The target is a DUF3168 domain-containing protein.

Target sequence: MPDSIREQVVQAFADRLNAKRGEQLDSEQELPARVIWDPSETAEKLKYRKYEMTLTLNVGEMAKRDLTINSSVQGNQMLAALLDNALASDQTLGGLCKHISYTDSVLDSPDGGQNEMIILVTFQVVYETSNTSPYE

Starting binder sequence: HRRRIRIRARELSGTIMIVIRLDDGGKILLLMDPSPESRIRTRAFGNDLEFSYADNHITVDDGREAHTFPVGTTLDLELN

Here is the predicted structure of the unmutated complex.
């Protein structure tokens, strides 16, 4: 069965970030690790039998806490690296989409003595499909 | 003796982010939709946990009872 354009977009973005598809991370796995999840999408009807799709992607990342630096510094380093991986090269994902935008992020606020850092980062990806087929 | 977890839930861009802090120092990240049909399951200290959402509240069922708390807050829970 062929992949929809949406599926191709999500998988290409996951590959770029070396993220697995899913909605869970666990500190028992090898870290650092990233997951990508596509919770929602909106469609806008265009002329000439097309939809413009705005796809929301959540990227979660877990990493071991570096106790030699402030947690905010570590969180900012994690965010900067993830944004660079996502946005520094071809924002069309090889022609699958029009562009990728960073929209927001959150750092899970660590208490003292925590072993792991978590960030959640949200992107929007804009792409087009046929208004009669998700494969085109 | 019993194991302890701390569960924090918050919303970001229409997604519920749940972080479970285990008393051994470990963490679990869960992502779920803010929809009454949404369910996500995990294990902590050998206990099955099921999370659901309604009316800006998270419910966690630990196999014995259900515990409900608002999104934006923290729940401390003891497991067997």

All structures and effects on binding are a model's predictions, presumably reasonable but never measured.

Q: What does L12Y/L30Y do to the starting binder?

A: The predicted effect is strongly negative, so the starting binder remains the current lead. Y12 keeps leucine's contacts with target D104, S105, V106 and L120 and adds hydrogen bonds, while Y30 still meets target Q24. Binder R10 loses target V106 and binder V19 loses target D108, suggesting that the added bulk disturbs neighbouring packing.

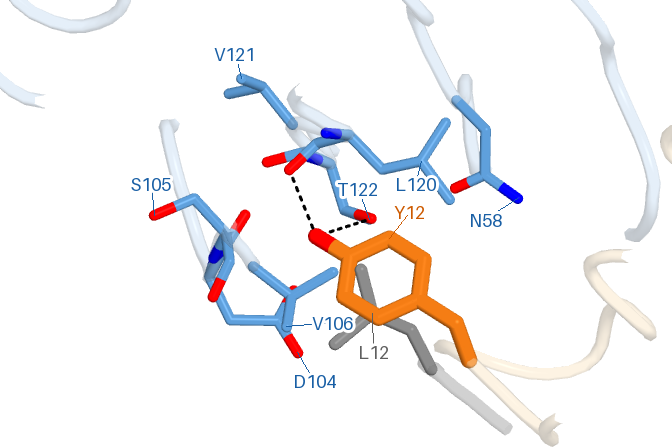
L12Y, with the old side chain gray, the new one orange, and target residues including D104, V106 and T122 blue. The close-ups each come from a single predicted structure, whose polar contacts are dashed; the description keeps to bonds found in a majority of the models.

Q: How does the mutant R10Q/K27S fare?

A: Its predicted effect is positive, and it becomes the current lead. Binder S27 keeps the backbone pairing with target S27, trading lysine's salt bridge to target D108 for contact with target M62 and a hydrogen bond to target E116. Q10 only grazes the target, while binder R21 exchanges its salt bridge to target D111 for bonds to the backbone of target D108 and E116. Either mutation could be responsible.

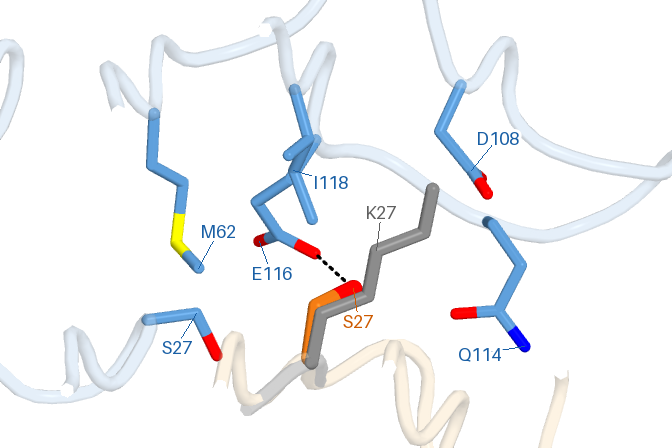
K27S beside target S27, M62, D108 and E116.

Q: What happens with T15Q/S27F?

A: The predicted effect is strongly negative, and the binder cannot be placed reliably. In the current lead, binder T15 and S27 hydrogen-bond to target N58 and E116, respectively. Larger side chains may not fit there.

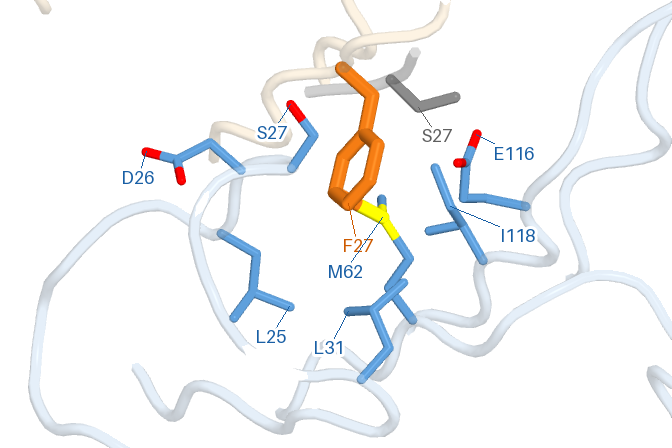
S27F near target S27, M62 and E116.

Q: What does L22K/M32R do?

A: It is roughly neutral in the prediction and is not kept. Binder position 22 goes from no steady contact to brushing target Q114, and position 32 stays at the fringe near target W37.

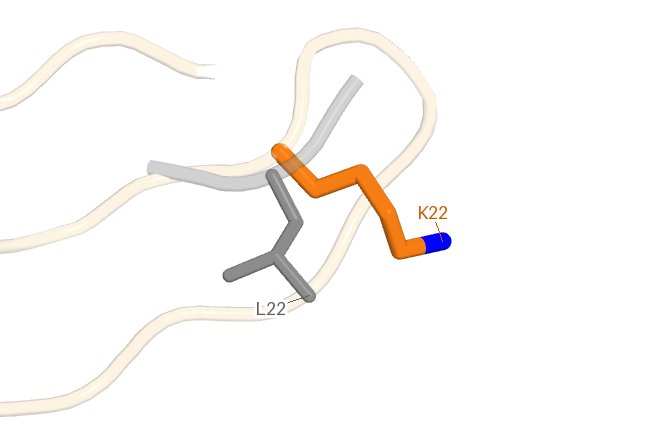
L22K, with no target residue close enough to show.

Q: How does P34A/N47H/E65R/H67F compare with the current lead?

A: The predicted effect is about neutral, so the current lead stays. None of these binder positions steadily touches the target before or after mutation.

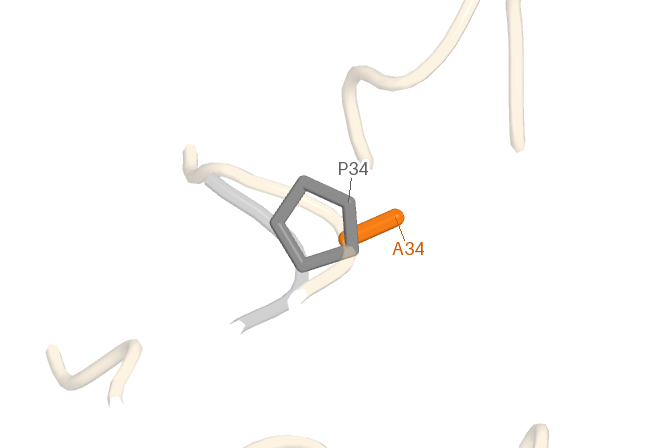
P34A, with no target residue within drawing distance.

Q: What follows from L12I/N47H?

A: A positive predicted effect makes this mutant the current lead. I12 rests against target V106 and L120, giving up leucine's contacts with target D104 and S105. Since H47 makes no steady contact and appeared in a neutral mutant, isoleucine's fit on this hydrophobic patch is the likelier cause.

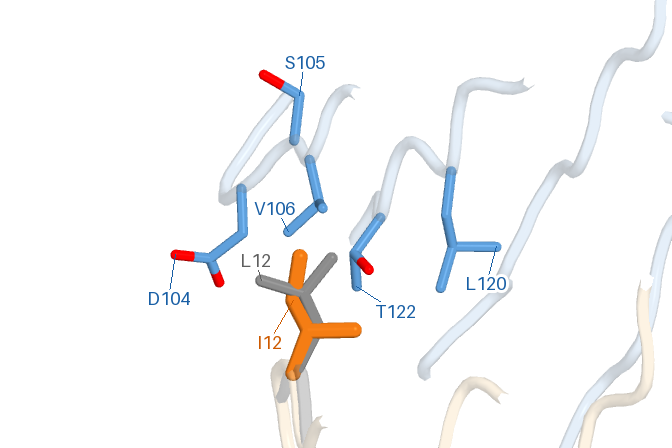
L12I beside target D104, V106 and L120.

Q: How does R8F/L29Y fare?

A: The predicted effect is strongly negative, with no dependable placement of the binder. R8F removes the charge that paired with target D108 and D111. L29Y puts a large, polar-tipped ring where leucine nestled against target L25 and I118. Either could unsettle the interface.

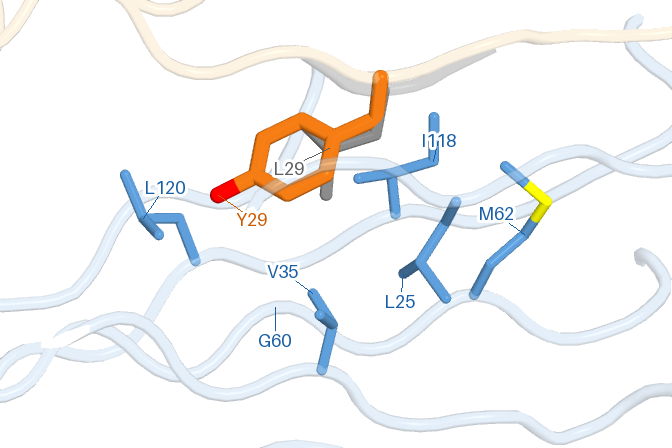
L29Y among target L25, G60, M62 and I118.

Q: What does R21E/G25Q do?

A: Its predicted effect is negative. Binder R21 had a salt bridge to target D108 and bonds to the backbone of target D108 and E116, whereas E21 only leans on target Q114. Binder positions 25 and 26 also lose backbone bonds to target N115. Glutamate probably suits this acidic surface poorly.

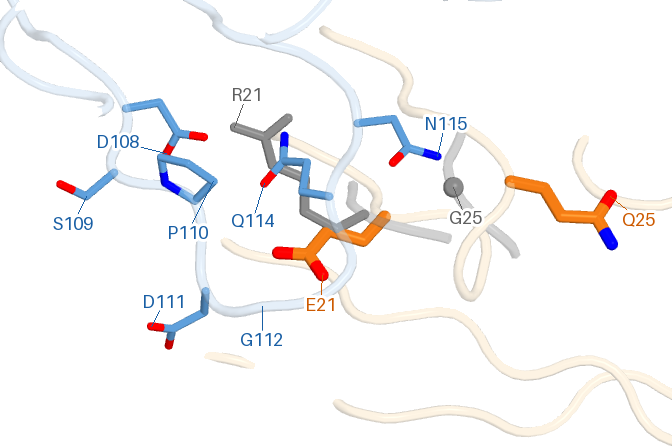
R21E/G25Q near target D108, D111, Q114 and N115.

Q: What happens with L29T/L31V?

A: The predicted effect is large and negative. Backbone pairing slips: binder position 29 moves from target L25 to S27, and position 31 from target E23 to L25. The leucines, which reached target I118, W37 and L120, may help hold the strand in register.

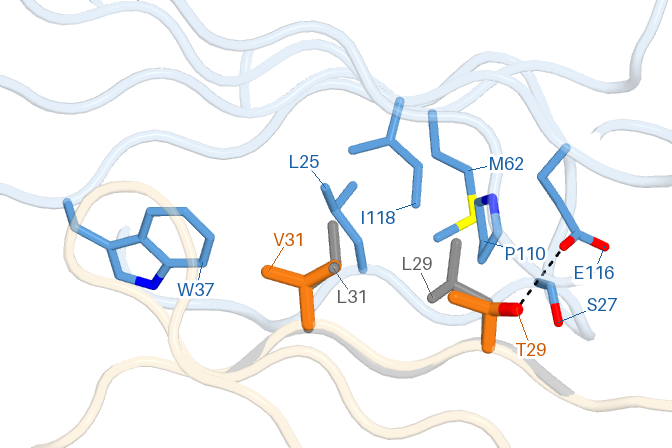
L29T/L31V near target L25, S27 and W37, with the old binder laid onto the new pose.

Q: How does I12L/I40V compare?

A: It has a negative predicted effect. L12 regains target D104 and S105, but the shorter V40 loses target E23 and Q24, and the binder's backbone bonds from G25 and G26 to target N115 disappear. This fits a preference for isoleucine at 12, though I40V may contribute.

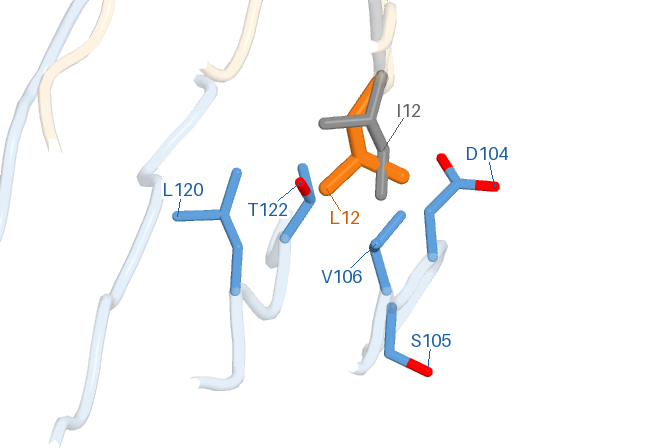
I12L beside target D104, S105, V106 and L120.

Q: What comes of L22E/G25N/L31V/R41L?

A: The predicted effect is negative. V31 keeps its backbone pairing with target E23 but no longer reaches target L120. Binder positions 22 and 25 lose backbone bonds to target N115, and position 41 loses its bond to target Q24. The cost may be shared.

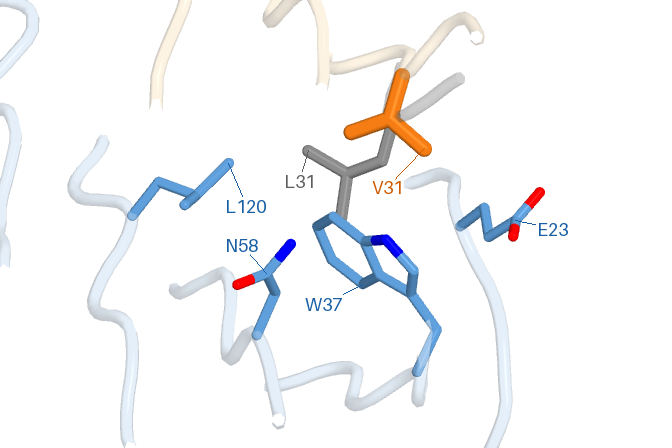
L31V near target E23, W37 and L120.

Q: What does M17A/R21Q/G25S/L29F do?

A: This mutant's predicted effect is strongly negative. A17 gives up most of methionine's hydrophobic contact with target V106 and L120, Q21 lacks arginine's bonds to target D108 and E116, and S25 loses target N115. F29 additionally reaches target G60 and L120, apparently without offsetting those losses.

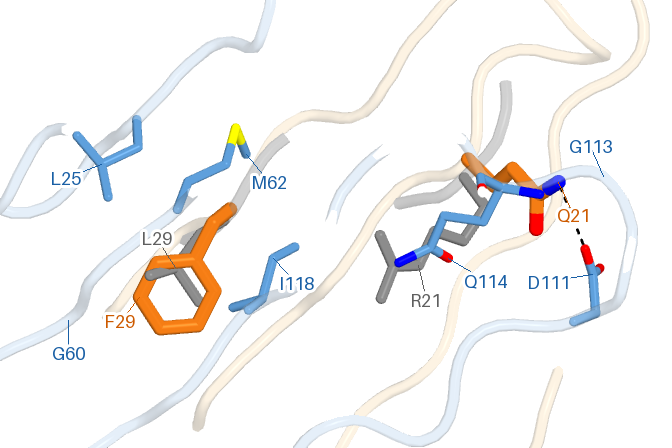
R21Q/L29F near target L25, G60, Q114 and I118.

Q: How does R6Y/S27Q fare?

A: The predicted effect is strongly negative. Y6 loses the salt bridge to target D111. Q27 keeps its backbone pairing and extends to target Q114 and I118, while binder R21 loses target N115 and E116. The lost charge and crowding near R21 are both plausible causes.

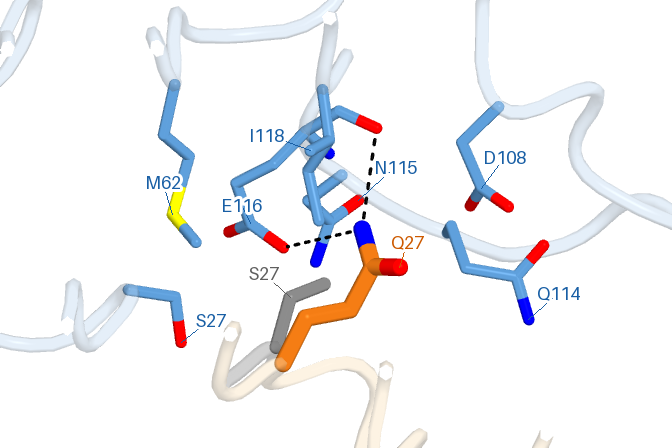
S27Q beside target S27, Q114, E116 and I118.

Q: What happens with R8Y/S13Y/R21K/L29I?

A: A strongly negative effect is predicted. Y8 hydrogen-bonds to target D108 but cannot form salt bridges, and Y13 loses serine's bond to target D104. K21 pairs with target E116 yet lacks arginine's bonds to the target backbone, while I29's side chain trades target L25 for M62. The thinner polar network may explain the drop.

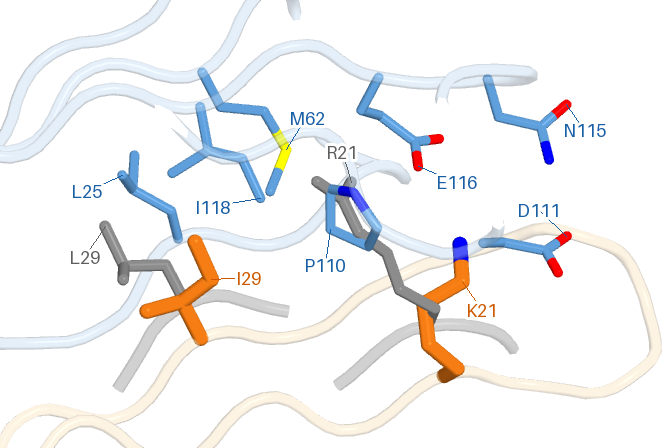
R21K/L29I near target L25, M62, P110 and E116.

Q: What follows from M17V/S27V?

A: The predicted effect is large and negative. V17 retains target L120 but loses target V106, and V27 has no hydroxyl to bond with target E116. Valine generally suits strands, but here methionine's reach or serine's polarity seems to matter more.

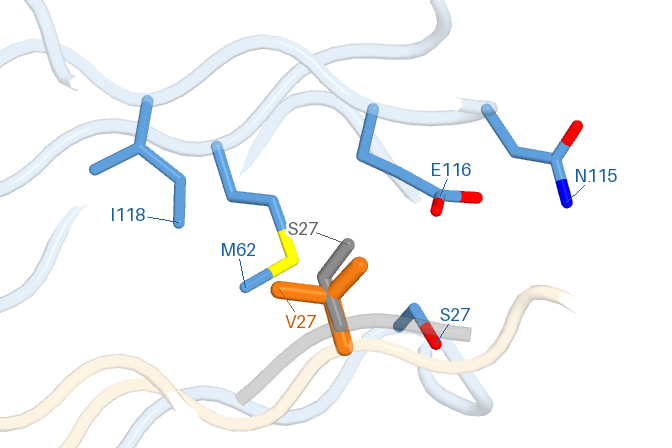
S27V beside target S27, M62 and E116.

Q: How does R8N/L29M compare?

A: The predicted effect is roughly neutral, leaving the current lead in place. M29 preserves leucine's contacts with target L25 and I118 and adds target G60. N8 loses the salt bridges to target D108 and D111, so either these are dispensable or methionine compensates.

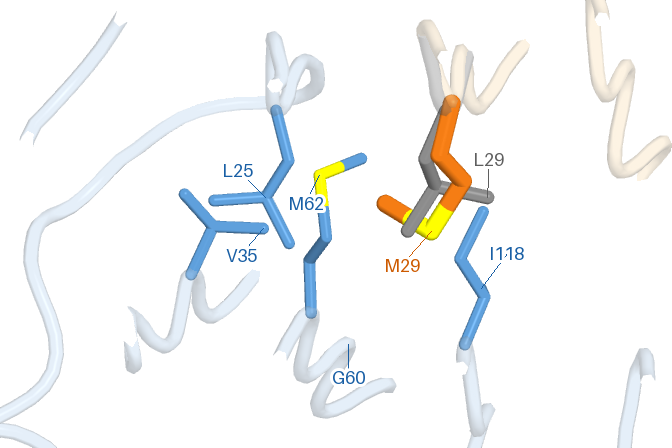
L29M among target L25, G60 and I118.

Q: What does S13L/V19K/S27P/L29K do?

A: Its predicted effect is strongly negative, and the binder shifts. Proline lacks an amide hydrogen, and K29 takes over position 27's backbone pairing with target S27. L13 loses the hydrogen bond to target D104. The new lysines form salt bridges to target D108, but these apparently cannot make up for the disrupted strand and altered packing.

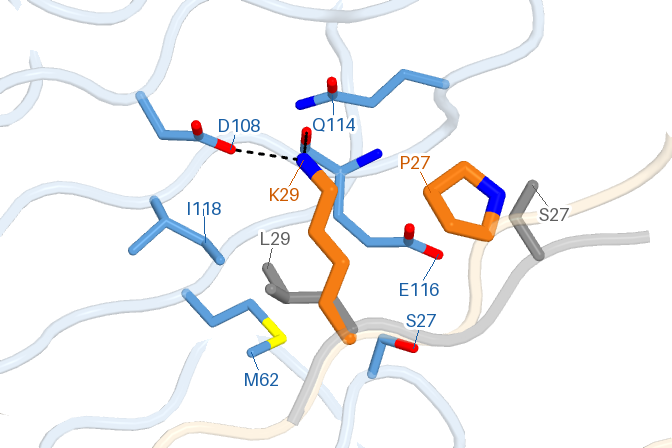
S27P/L29K near target S27, D108 and E116, with the old binder laid onto the new pose.

Q: How does L22K/D33A/P34A/A44V fare?

A: The predicted effect is positive, and this mutant becomes the current lead. K22 swaps a backbone bond to target N115 for a salt bridge to target E28, and binder Q10 gains a hydrogen bond to target D108. A33 eases away from target W37, while A34 and V44 make no steady contact. The new bridge may help, but no mutation is isolated, and L22K appeared earlier in a neutral mutant without forming it.

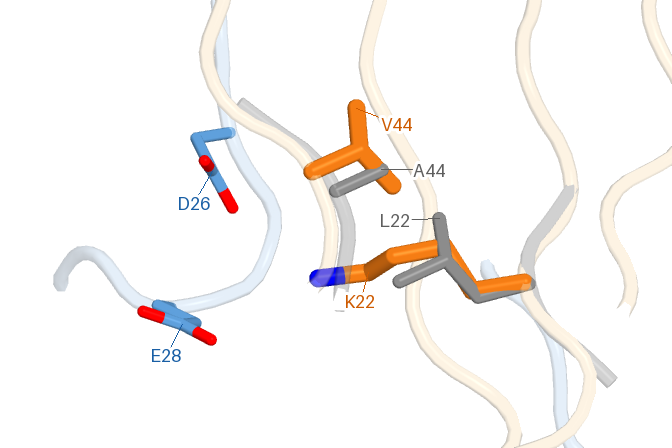
L22K/A44V with target D26 and E28.

This mutant is the best overall, with a strongly positive predicted effect relative to the start and a confidently modelled interface. It carries R10Q/L12I/L22K/K27S/D33A/P34A/A44V/N47H.

Final sequence: HRRRIRIRAQEISGTIMIVIRKDDGGSILLLMAASPESRIRTRVFGHDLEFSYADNHITVDDGREAHTFPVGTTLDLELN

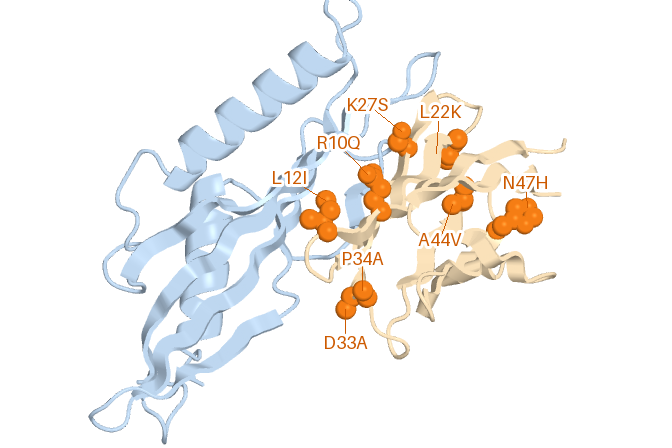
The final complex, with the target pale blue, the binder pale orange, and side chains that differ from the start as orange spheres.

The predictions favor a binder strand whose positions 27, 29 and 31 pair with the backbone of target S27, L25 and E23. Along it, they favor a small, hydrogen-bonding serine at 27, leucine or perhaps methionine at 29, and leucine at 31. Hydrophobic binder residues I12, M17 and V19 cover target V106, L120 and I118, with binder I40 against target E23. Small polar residues at binder positions 13 and 15 bond to target D104 and N58.

Positive charge appears to suit the acidic rim, particularly binder R21 at target D108, with binder R6 at target D111 and possibly binder K22 at target E28. Binder R8 looks more negotiable. Because mutations came in groups, individual preferences remain inferences, but the predictions disfavor aromatic rings at binder positions 12, 27 and 29, shorter side chains at 17, 31 and 40, proline in the pairing strand, and replacement of R21.